The target was a HicB family antitoxin from Campylobacterales.

Target sequence: MQDLEYYLNLPYKIEITKISDSEGGGYCATMPDFKGVALFYGDGETKKKALDKLDLAFRLMLETLIKDKSYIPLPASSDTKVRINITLPKSLIESIDKITKNRSQFLAESANLRLSSL

Starting binder sequence: PSRMQEREIFVGLKTVAHFNPELGEEMIMLIAMVDELLSIDVDNTAEIVSYIRQALVLIGAQIEALKDSEDGDIKRKRWRLKKYYNELENILQ

In silico complex, binder last:
Amino acid sequence: MQDLEYYLNLPYKIEITKISDSEGGGYCATMPDFKGVALFYGDGETKKKALDKLDLAFRLMLETLIKDKSYIPLPASSDTKVRINITLPKSLIESIDKITKNRSQFLAESANLRLSSL
Amino acid sequence: PSRMQEREIFVGLKTVAHFNPELGEEMIMLIAMVDELLSIDVDNTAEIVSYIRQALVLIGAQIEALKDSEDGDIKRKRWRLKKYYNELENILQ
Repeated sequence: MQDLEYYLNLPYKIEITKISDSEGGGYCATMPDFKGVALFYGDGETKKKALDKLDLAFRLMLETLIKDKSYIPLPASSDTKVRINITLPKSLIESIDKITKNRSQFLAESANLRLSSL
Repeated sequence: PSRMQEREIFVGLKTVAHFNPELGEEMIMLIAMVDELLSIDVDNTAEIVSYIRQALVLIGAQIEALKDSEDGDIKRKRWRLKKYYNELENILQ
């Protein structure tokens, strides 16, 4: 778990959408990297005000998640691979090697499929 | 909802309360109850959902209270509360 400043300097995506005049006008700013993790936004009559309010909401959200030691996603552009050592049955590895030359990719795809079905 | 979804809702409720202090002490109390239940390692989803539903009732009442304003800032506030209400409700599904 990193500190607040670490996350504040990461390249998270920001989206701005215009609010219709019939709904009061102005702009809404969101951070799509946090979809499904944390619900927060900024809004204001100008893009700058919406972004400033988003920054306040973002800091509040980060402080909450860091204090609770909860999951904080990295920006989609920052996903990295981690090297691990595992032991698997020989016959399973031999079967995998018959159908792919990239053992790690096969295992990652298989794990994602299983996780998707849970 | 999963524990991760419950956490997502909790952050959303805190954000709503921060920007809408007129929701009052009842909203603060409901958020505190959800916070406490989330810290306990037991299956207490029914209790968490119950408090979230009460928080949504408060948000809904505020949405209704703002419905007739012609002030642009209040209209945008109402629009945003409706967006939160719908997103939070959708997660509970």

Every structure and every effect on binding described here was computed, not measured.

## Candidate 1: position 12

Mutating binder Gly12 to Gln was predicted to diminish binding greatly. The glycine, in helix 1, had only grazed target Leu39. Glutamine pressed against that leucine, while binder Glu8 and Val11 both lost target Ala38, suggesting that the added bulk displaced the helix from this target loop. The starting design remained the running best.

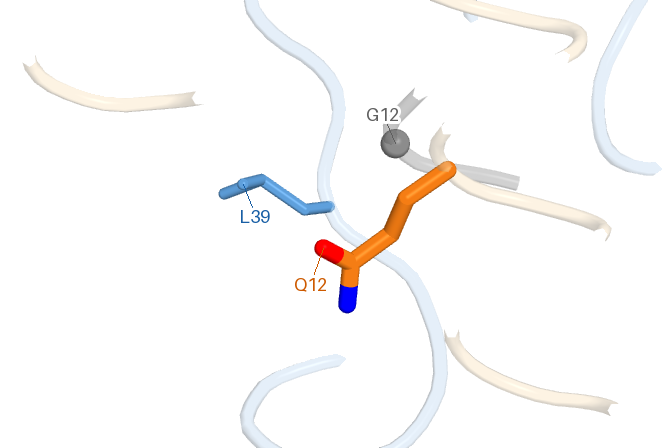
Binder Gly12 to Gln beside target Leu39, with the old residue in gray, the new in orange and the target in blue. These views use one predicted model apiece and draw its polar contacts as dashes; the text follows the consensus of the predictions, so the two can differ.

## Candidate 2: position 11

With binder Val11 changed to Trp, computed binding went down. Valine, in helix 1, had rested against target Ala38 and Met61. Tryptophan kept the alanine but traded the methionine for target Thr64 and Leu65. The large ring probably could not settle where the compact valine had, and it was not kept.

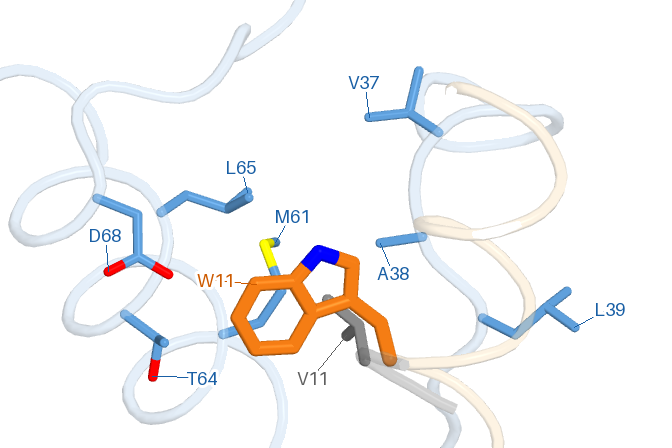
Binder Val11 to Trp among target Ala38, Met61, Thr64 and Leu65.

## Candidate 3: positions 15 and 80

Binder Thr15 to Arg and Arg80 to Phe together sent computed binding sharply down. Thr15, in helix 1, had lain near a hydrophobic patch of target Leu39, Phe40, Ala57 and Leu60, while Arg80, in helix 4, had met target Tyr41 and Asp43. The candidate could not be placed reliably on the target, so no new contacts could be read. Neither mutation could be blamed alone, and both were dropped.

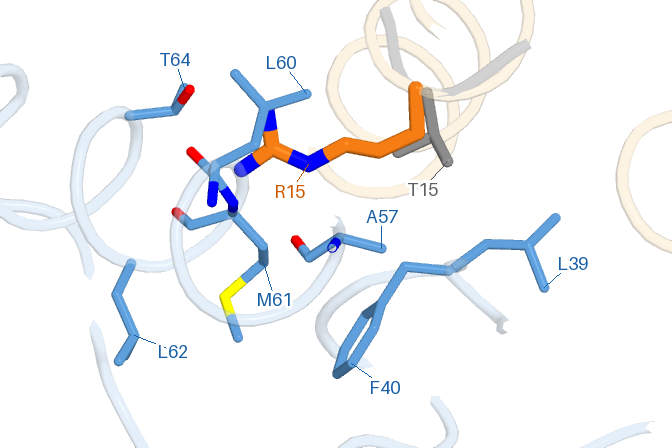
Binder Thr15 to Arg, laid onto the earlier design's pose, near target Leu39, Phe40, Ala57 and Leu60.

## Candidate 4: position 87

Binder Glu87 to Asp was predicted to boost binding greatly. The mutation kept the negative charge and shortened this helix 4 side chain by one carbon. Both residues lay against target Leu39, so the contacts did not explain the gain. This candidate became the running best.

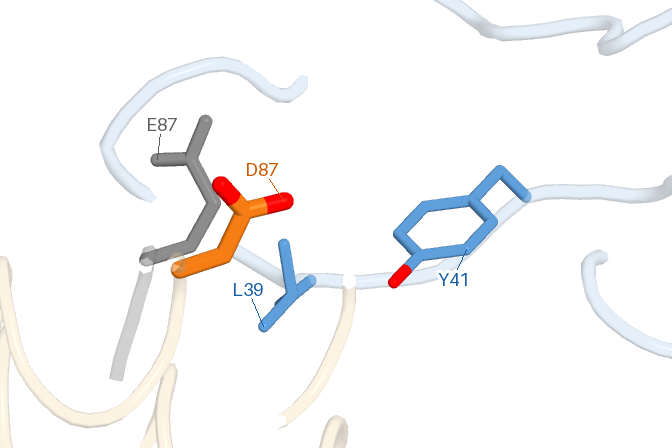
Binder Glu87 to Asp beside target Leu39 and Tyr41.

## Candidate 5: positions 10 and 84

Computed binding went down when binder Phe10 to Tyr was paired with Tyr84 to Phe. Position 10, in helix 1, stayed against target Thr64 despite its new hydroxyl. Position 84, in helix 4, kept target Tyr41, adding a backbone hydrogen bond to it and a contact with target Leu39, but binder Thr15 lost target Phe40. The two mutations' effects could not be separated, and neither was kept.

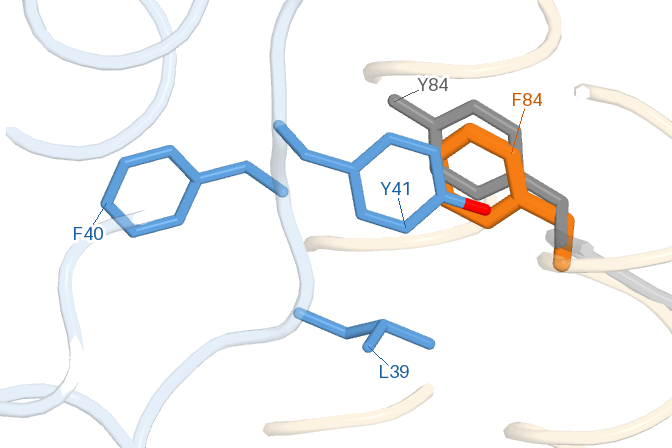
Binder Tyr84 to Phe with target Leu39, Phe40 and Tyr41.

## Candidate 6: position 87

Changing binder Asp87 to Ile drove computed binding far down. Isoleucine still touched target Leu39, but binder Lys83 lost target Tyr41, and binder Glu8 lost its hydrogen bond to the backbone of target Gly36. Isoleucine branches close to the backbone, which may have unsettled how the helices sat. Asp87 stayed.

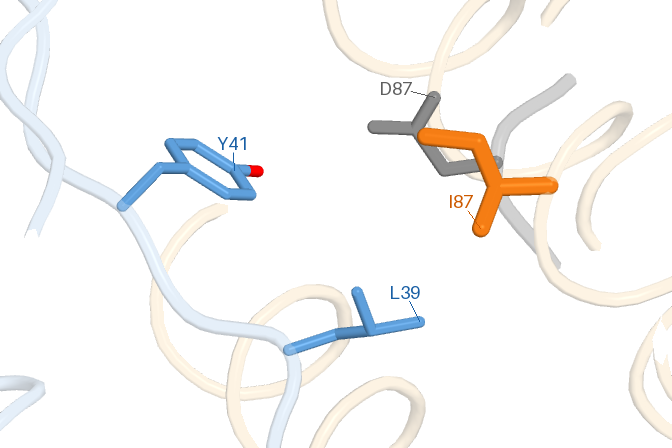
Binder Asp87 to Ile next to target Leu39 and Tyr41.

## Candidate 7: position 18

With binder His18 mutated to Leu, computed binding went up. Histidine, in helix 1, had touched target Leu60. Leucine reached both Leu56 and Leu60 on that target helix, and binder Lys14 also gained target Leu60. A nonpolar side chain plausibly suited these leucines better than a polar ring did. Leu18 joined Asp87 in the running best.

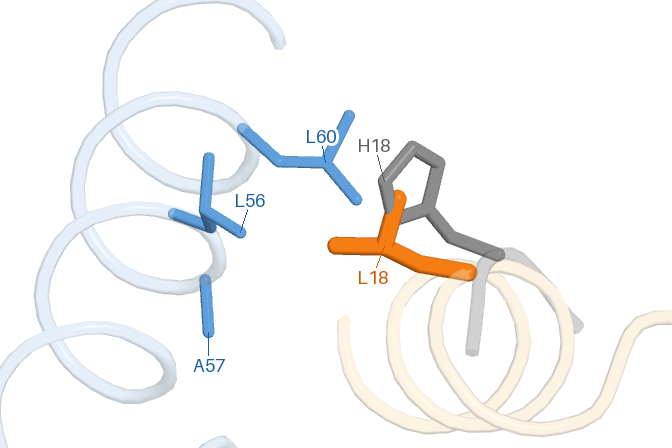
Binder His18 to Leu with target Leu56, Ala57 and Leu60.

## Candidate 8: position 75

Binder Lys75 to Thr left computed binding about level. Lysine, in helix 4, had touched target Gly24, and threonine added target Glu23. This target loop seemed to gain little from either side chain, and the running best was unchanged.

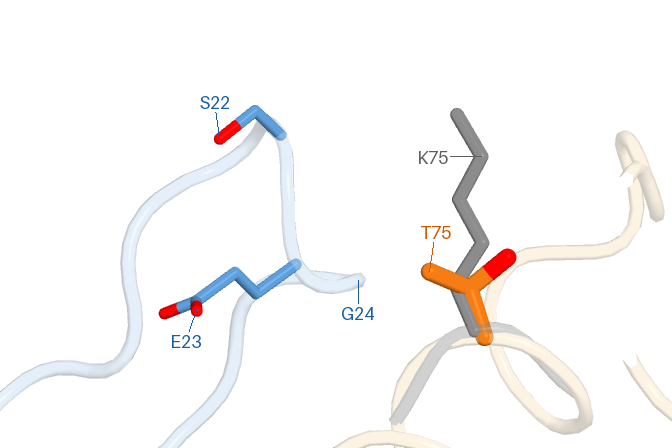
Binder Lys75 to Thr by target Ser22, Glu23 and Gly24.

## Candidate 9: positions 12 and 72

The pair of binder Gly12 to Met and Gly72 to Asn was predicted to diminish binding. Where the glycines had made only faint contact, methionine met target Leu39 and Tyr41, and asparagine, in helix 4, met target Gly24. Binder Tyr84 and Leu88 lost target Leu39. Crowding at position 12 would agree with candidate 1, though methionine was not tested alone. Both mutations were dropped.

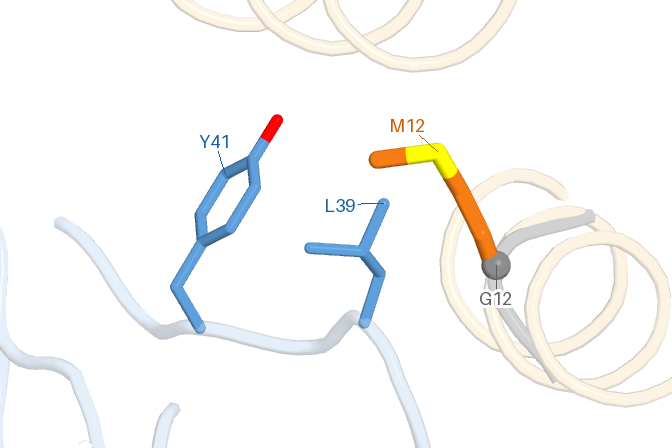
Binder Gly12 to Met beside target Leu39 and Tyr41.

## Candidate 10: positions 80 and 88

Binder Arg80 to Thr with Leu88 to Ile, both in helix 4, was predicted to boost binding. Arginine had formed a salt bridge with target Asp43 but also sat near the positive target Lys53. Threonine still touched the aspartate, without either charge interaction. Isoleucine drew back from target Leu39, while binder Glu8 gained a backbone hydrogen bond to that residue.

Relief of repulsion or a better fit around target Leu39 could have been responsible, as neither mutation was isolated. Both entered the running best.

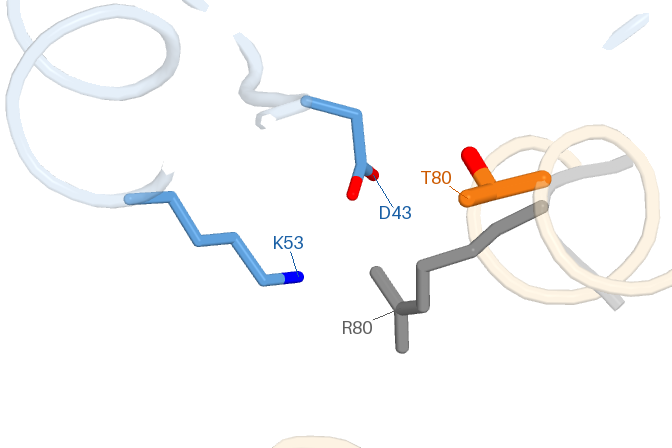
Binder Arg80 to Thr with target Asp43 and Lys53.

## Candidate 11: positions 75 and 84

Computed binding hardly moved with binder Lys75 to Leu and Tyr84 to Thr. Leucine kept target Gly24 but lost target Glu23. Threonine gave up the tyrosine's contact with target Phe40 and its hydrogen bond to the backbone of target Tyr41. Binder Thr15 and Phe19 picked up target Tyr41, perhaps compensating. Neither mutation was carried forward.

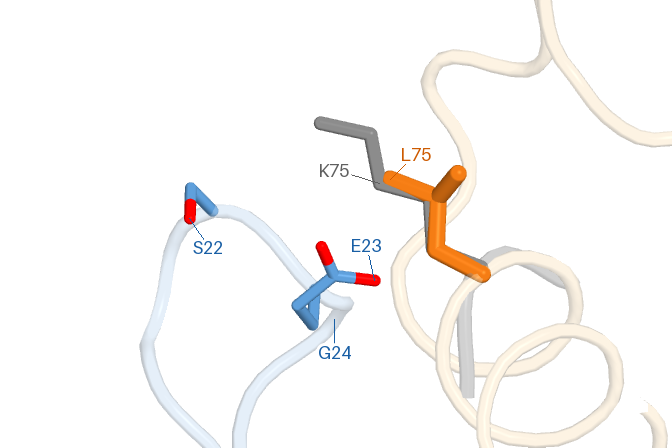
Binder Lys75 to Leu near target Ser22, Glu23 and Gly24.

## Candidate 12: positions 72 and 75

Binder Gly72 to Thr and Lys75 to Arg were together predicted to leave binding much the same. Threonine made firmer contact with target Gly24, while arginine only skimmed the loop that lysine had touched. The shifts may have been minor or offsetting, and the running best stood.

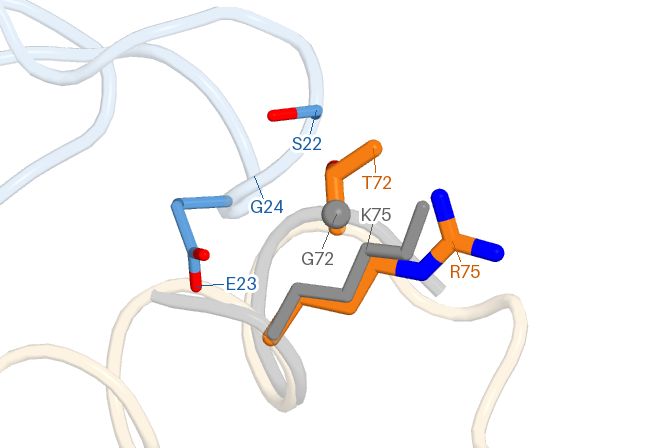
Binder Lys75 to Arg and Gly72 to Thr along target Ser22, Glu23 and Gly24.

## Candidate 13: positions 79 and 87

Combining binder Trp79 to His with Asp87 to Glu made little difference to computed binding. Histidine, in helix 4, kept target Ile19, hydrogen bonded to target Glu23 and lost target Cys28. Glutamate stayed on target Leu39 but lacked the hydrogen bond that aspartate by now made to target Tyr41. The contacts did not explain why reversing candidate 4 was tolerated here. The pair was not kept.

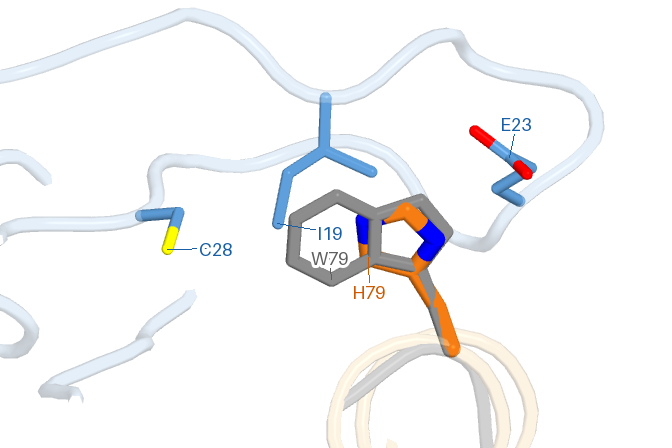
Binder Trp79 to His among target Ile19, Glu23 and Cys28.

## Candidate 14: positions 8 and 87

With binder Glu8 to Tyr and Asp87 to Asn, computed binding held steady. Tyrosine lost the hydrogen bond to target Gly36 but still lay along that loop, keeping the backbone bond to target Leu39. Asparagine preserved the hydrogen bond to target Tyr41. Neither negative charge appeared essential, and the running best stayed as it was.

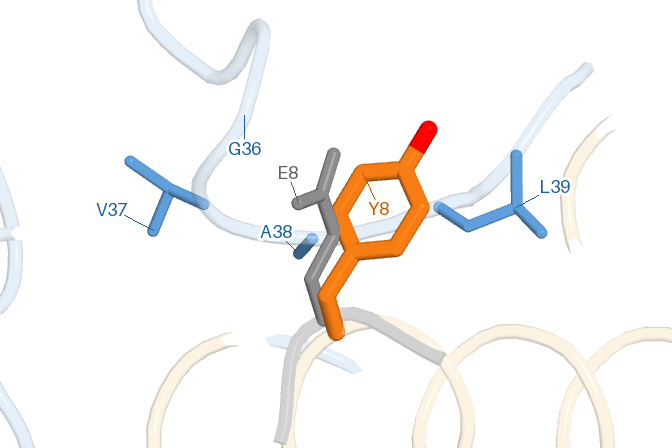
Binder Glu8 to Tyr along target Gly36, Val37, Ala38 and Leu39.

## Candidate 15: position 3

Binder Arg3 to Trp had no clear effect on predicted binding. Arginine, at the start of helix 1, had only brushed target Leu118, and tryptophan found no consistent partner. The position probably lay too far out to matter, and the mutation was set aside.

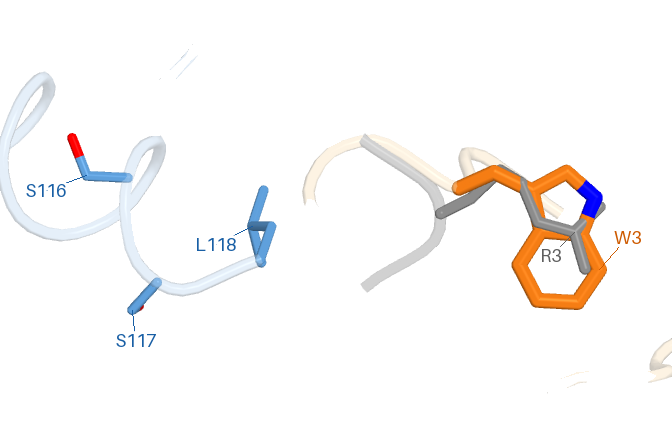
Binder Arg3 to Trp near target Ser116, Ser117 and Leu118.

## Candidate 16: position 15

Mutating binder Thr15 to Val left computed binding essentially unchanged. Threonine had touched target Phe40, whereas the similarly sized valine touched target Ala57. The hydroxyl seemed dispensable in this hydrophobic patch, but Thr15 remained in the running best.

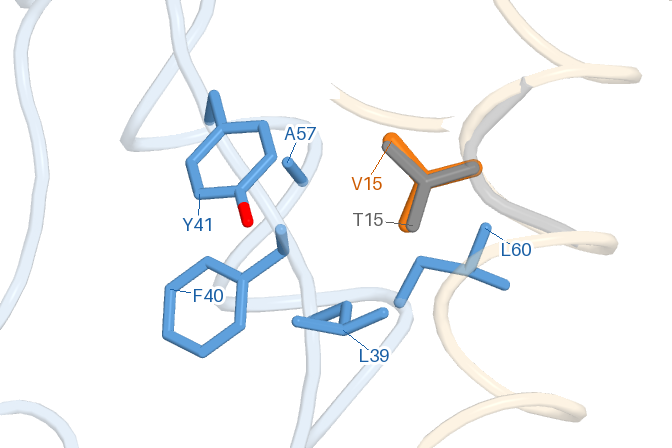
Binder Thr15 to Val among target Leu39, Phe40, Tyr41, Ala57 and Leu60.

## Candidate 17: position 84

Binder Tyr84 to Ala was predicted neither to boost nor to diminish binding appreciably. Alanine lost target Phe40 and nearly all contact with target Tyr41, including the hydrogen bond, while binder Thr15 gained that tyrosine. As in candidate 11, the binder's ring seemed less important than its contacts implied. The mutation was not kept.

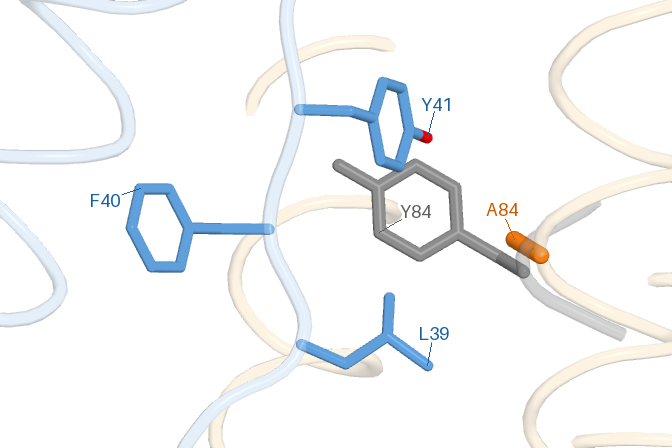
Binder Tyr84 to Ala beside target Leu39, Phe40 and Tyr41.

## Candidate 18: position 87

After binder Asp87 was changed to Leu, computed binding stayed about the same. Leucine kept target Leu39 and replaced the hydrogen bond to target Tyr41 with nonpolar contact. Its contrast with isoleucine could reflect branching farther from the backbone, although the running best had also changed since candidate 6. Asp87 was retained.

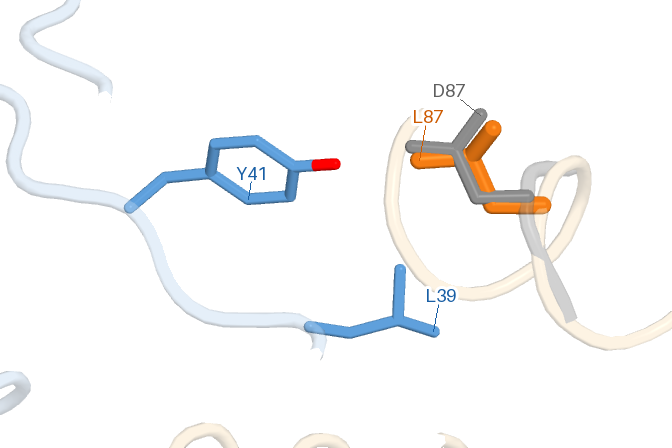
Binder Asp87 to Leu with target Leu39 and Tyr41.

## The overall best

Candidate 10 was the overall best, with predicted binding far above that of the start and a confidently modelled interface. It carried binder His18 to Leu, Arg80 to Thr, Glu87 to Asp and Leu88 to Ile.

Final binder sequence: PSRMQEREIFVGLKTVALFNPELGEEMIMLIAMVDELLSIDVDNTAEIVSYIRQALVLIGAQIEALKDSEDGDIKRKRWTLKKYYNDIENILQ

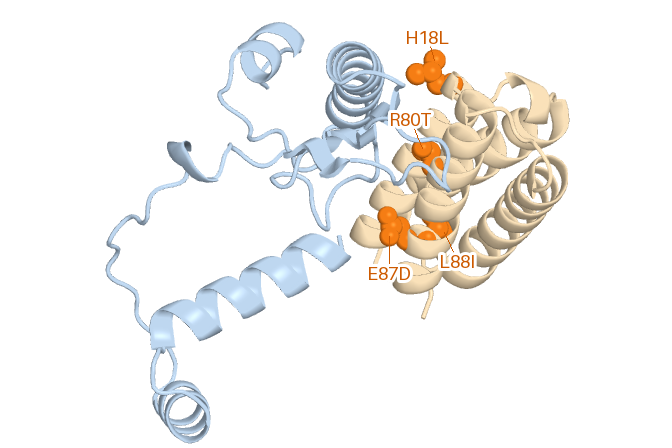
The whole final complex, with the target in pale blue, the binder in pale orange and the side chains that differ from the start as orange spheres.

## What the predictions favored

On binder helix 1, the predictions favored a close fit to the target loop from Gly36 to Tyr41 and the nearby hydrophobic target helix. That meant glycine at position 12, compact valine at 11, threonine or valine at 15, and leucine at 18. Binder position 8 held target Leu39 through its backbone with either glutamate or tyrosine.

On binder helix 4, they favored aspartate at 87, beside target Leu39 and Tyr41, although later candidates tolerated leucine there and, in paired mutations, asparagine or glutamate. Binder Thr80 and Ile88 were favored as a pair. Binder Arg76 bonded to the target backbone from Glu23 to Gly25 and formed a salt bridge with target Asp43, and binder Phe19 lay against the target helix, but neither was varied. Binder position 75 accepted varied side chains, position 3 accepted tryptophan, and position 84 accepted small residues.

The predictions disfavored added bulk at binder positions 11 and 12, and isoleucine at 87. They also disfavored binder Arg15 with Phe80, and Tyr10 with Phe84, each tested only as a pair.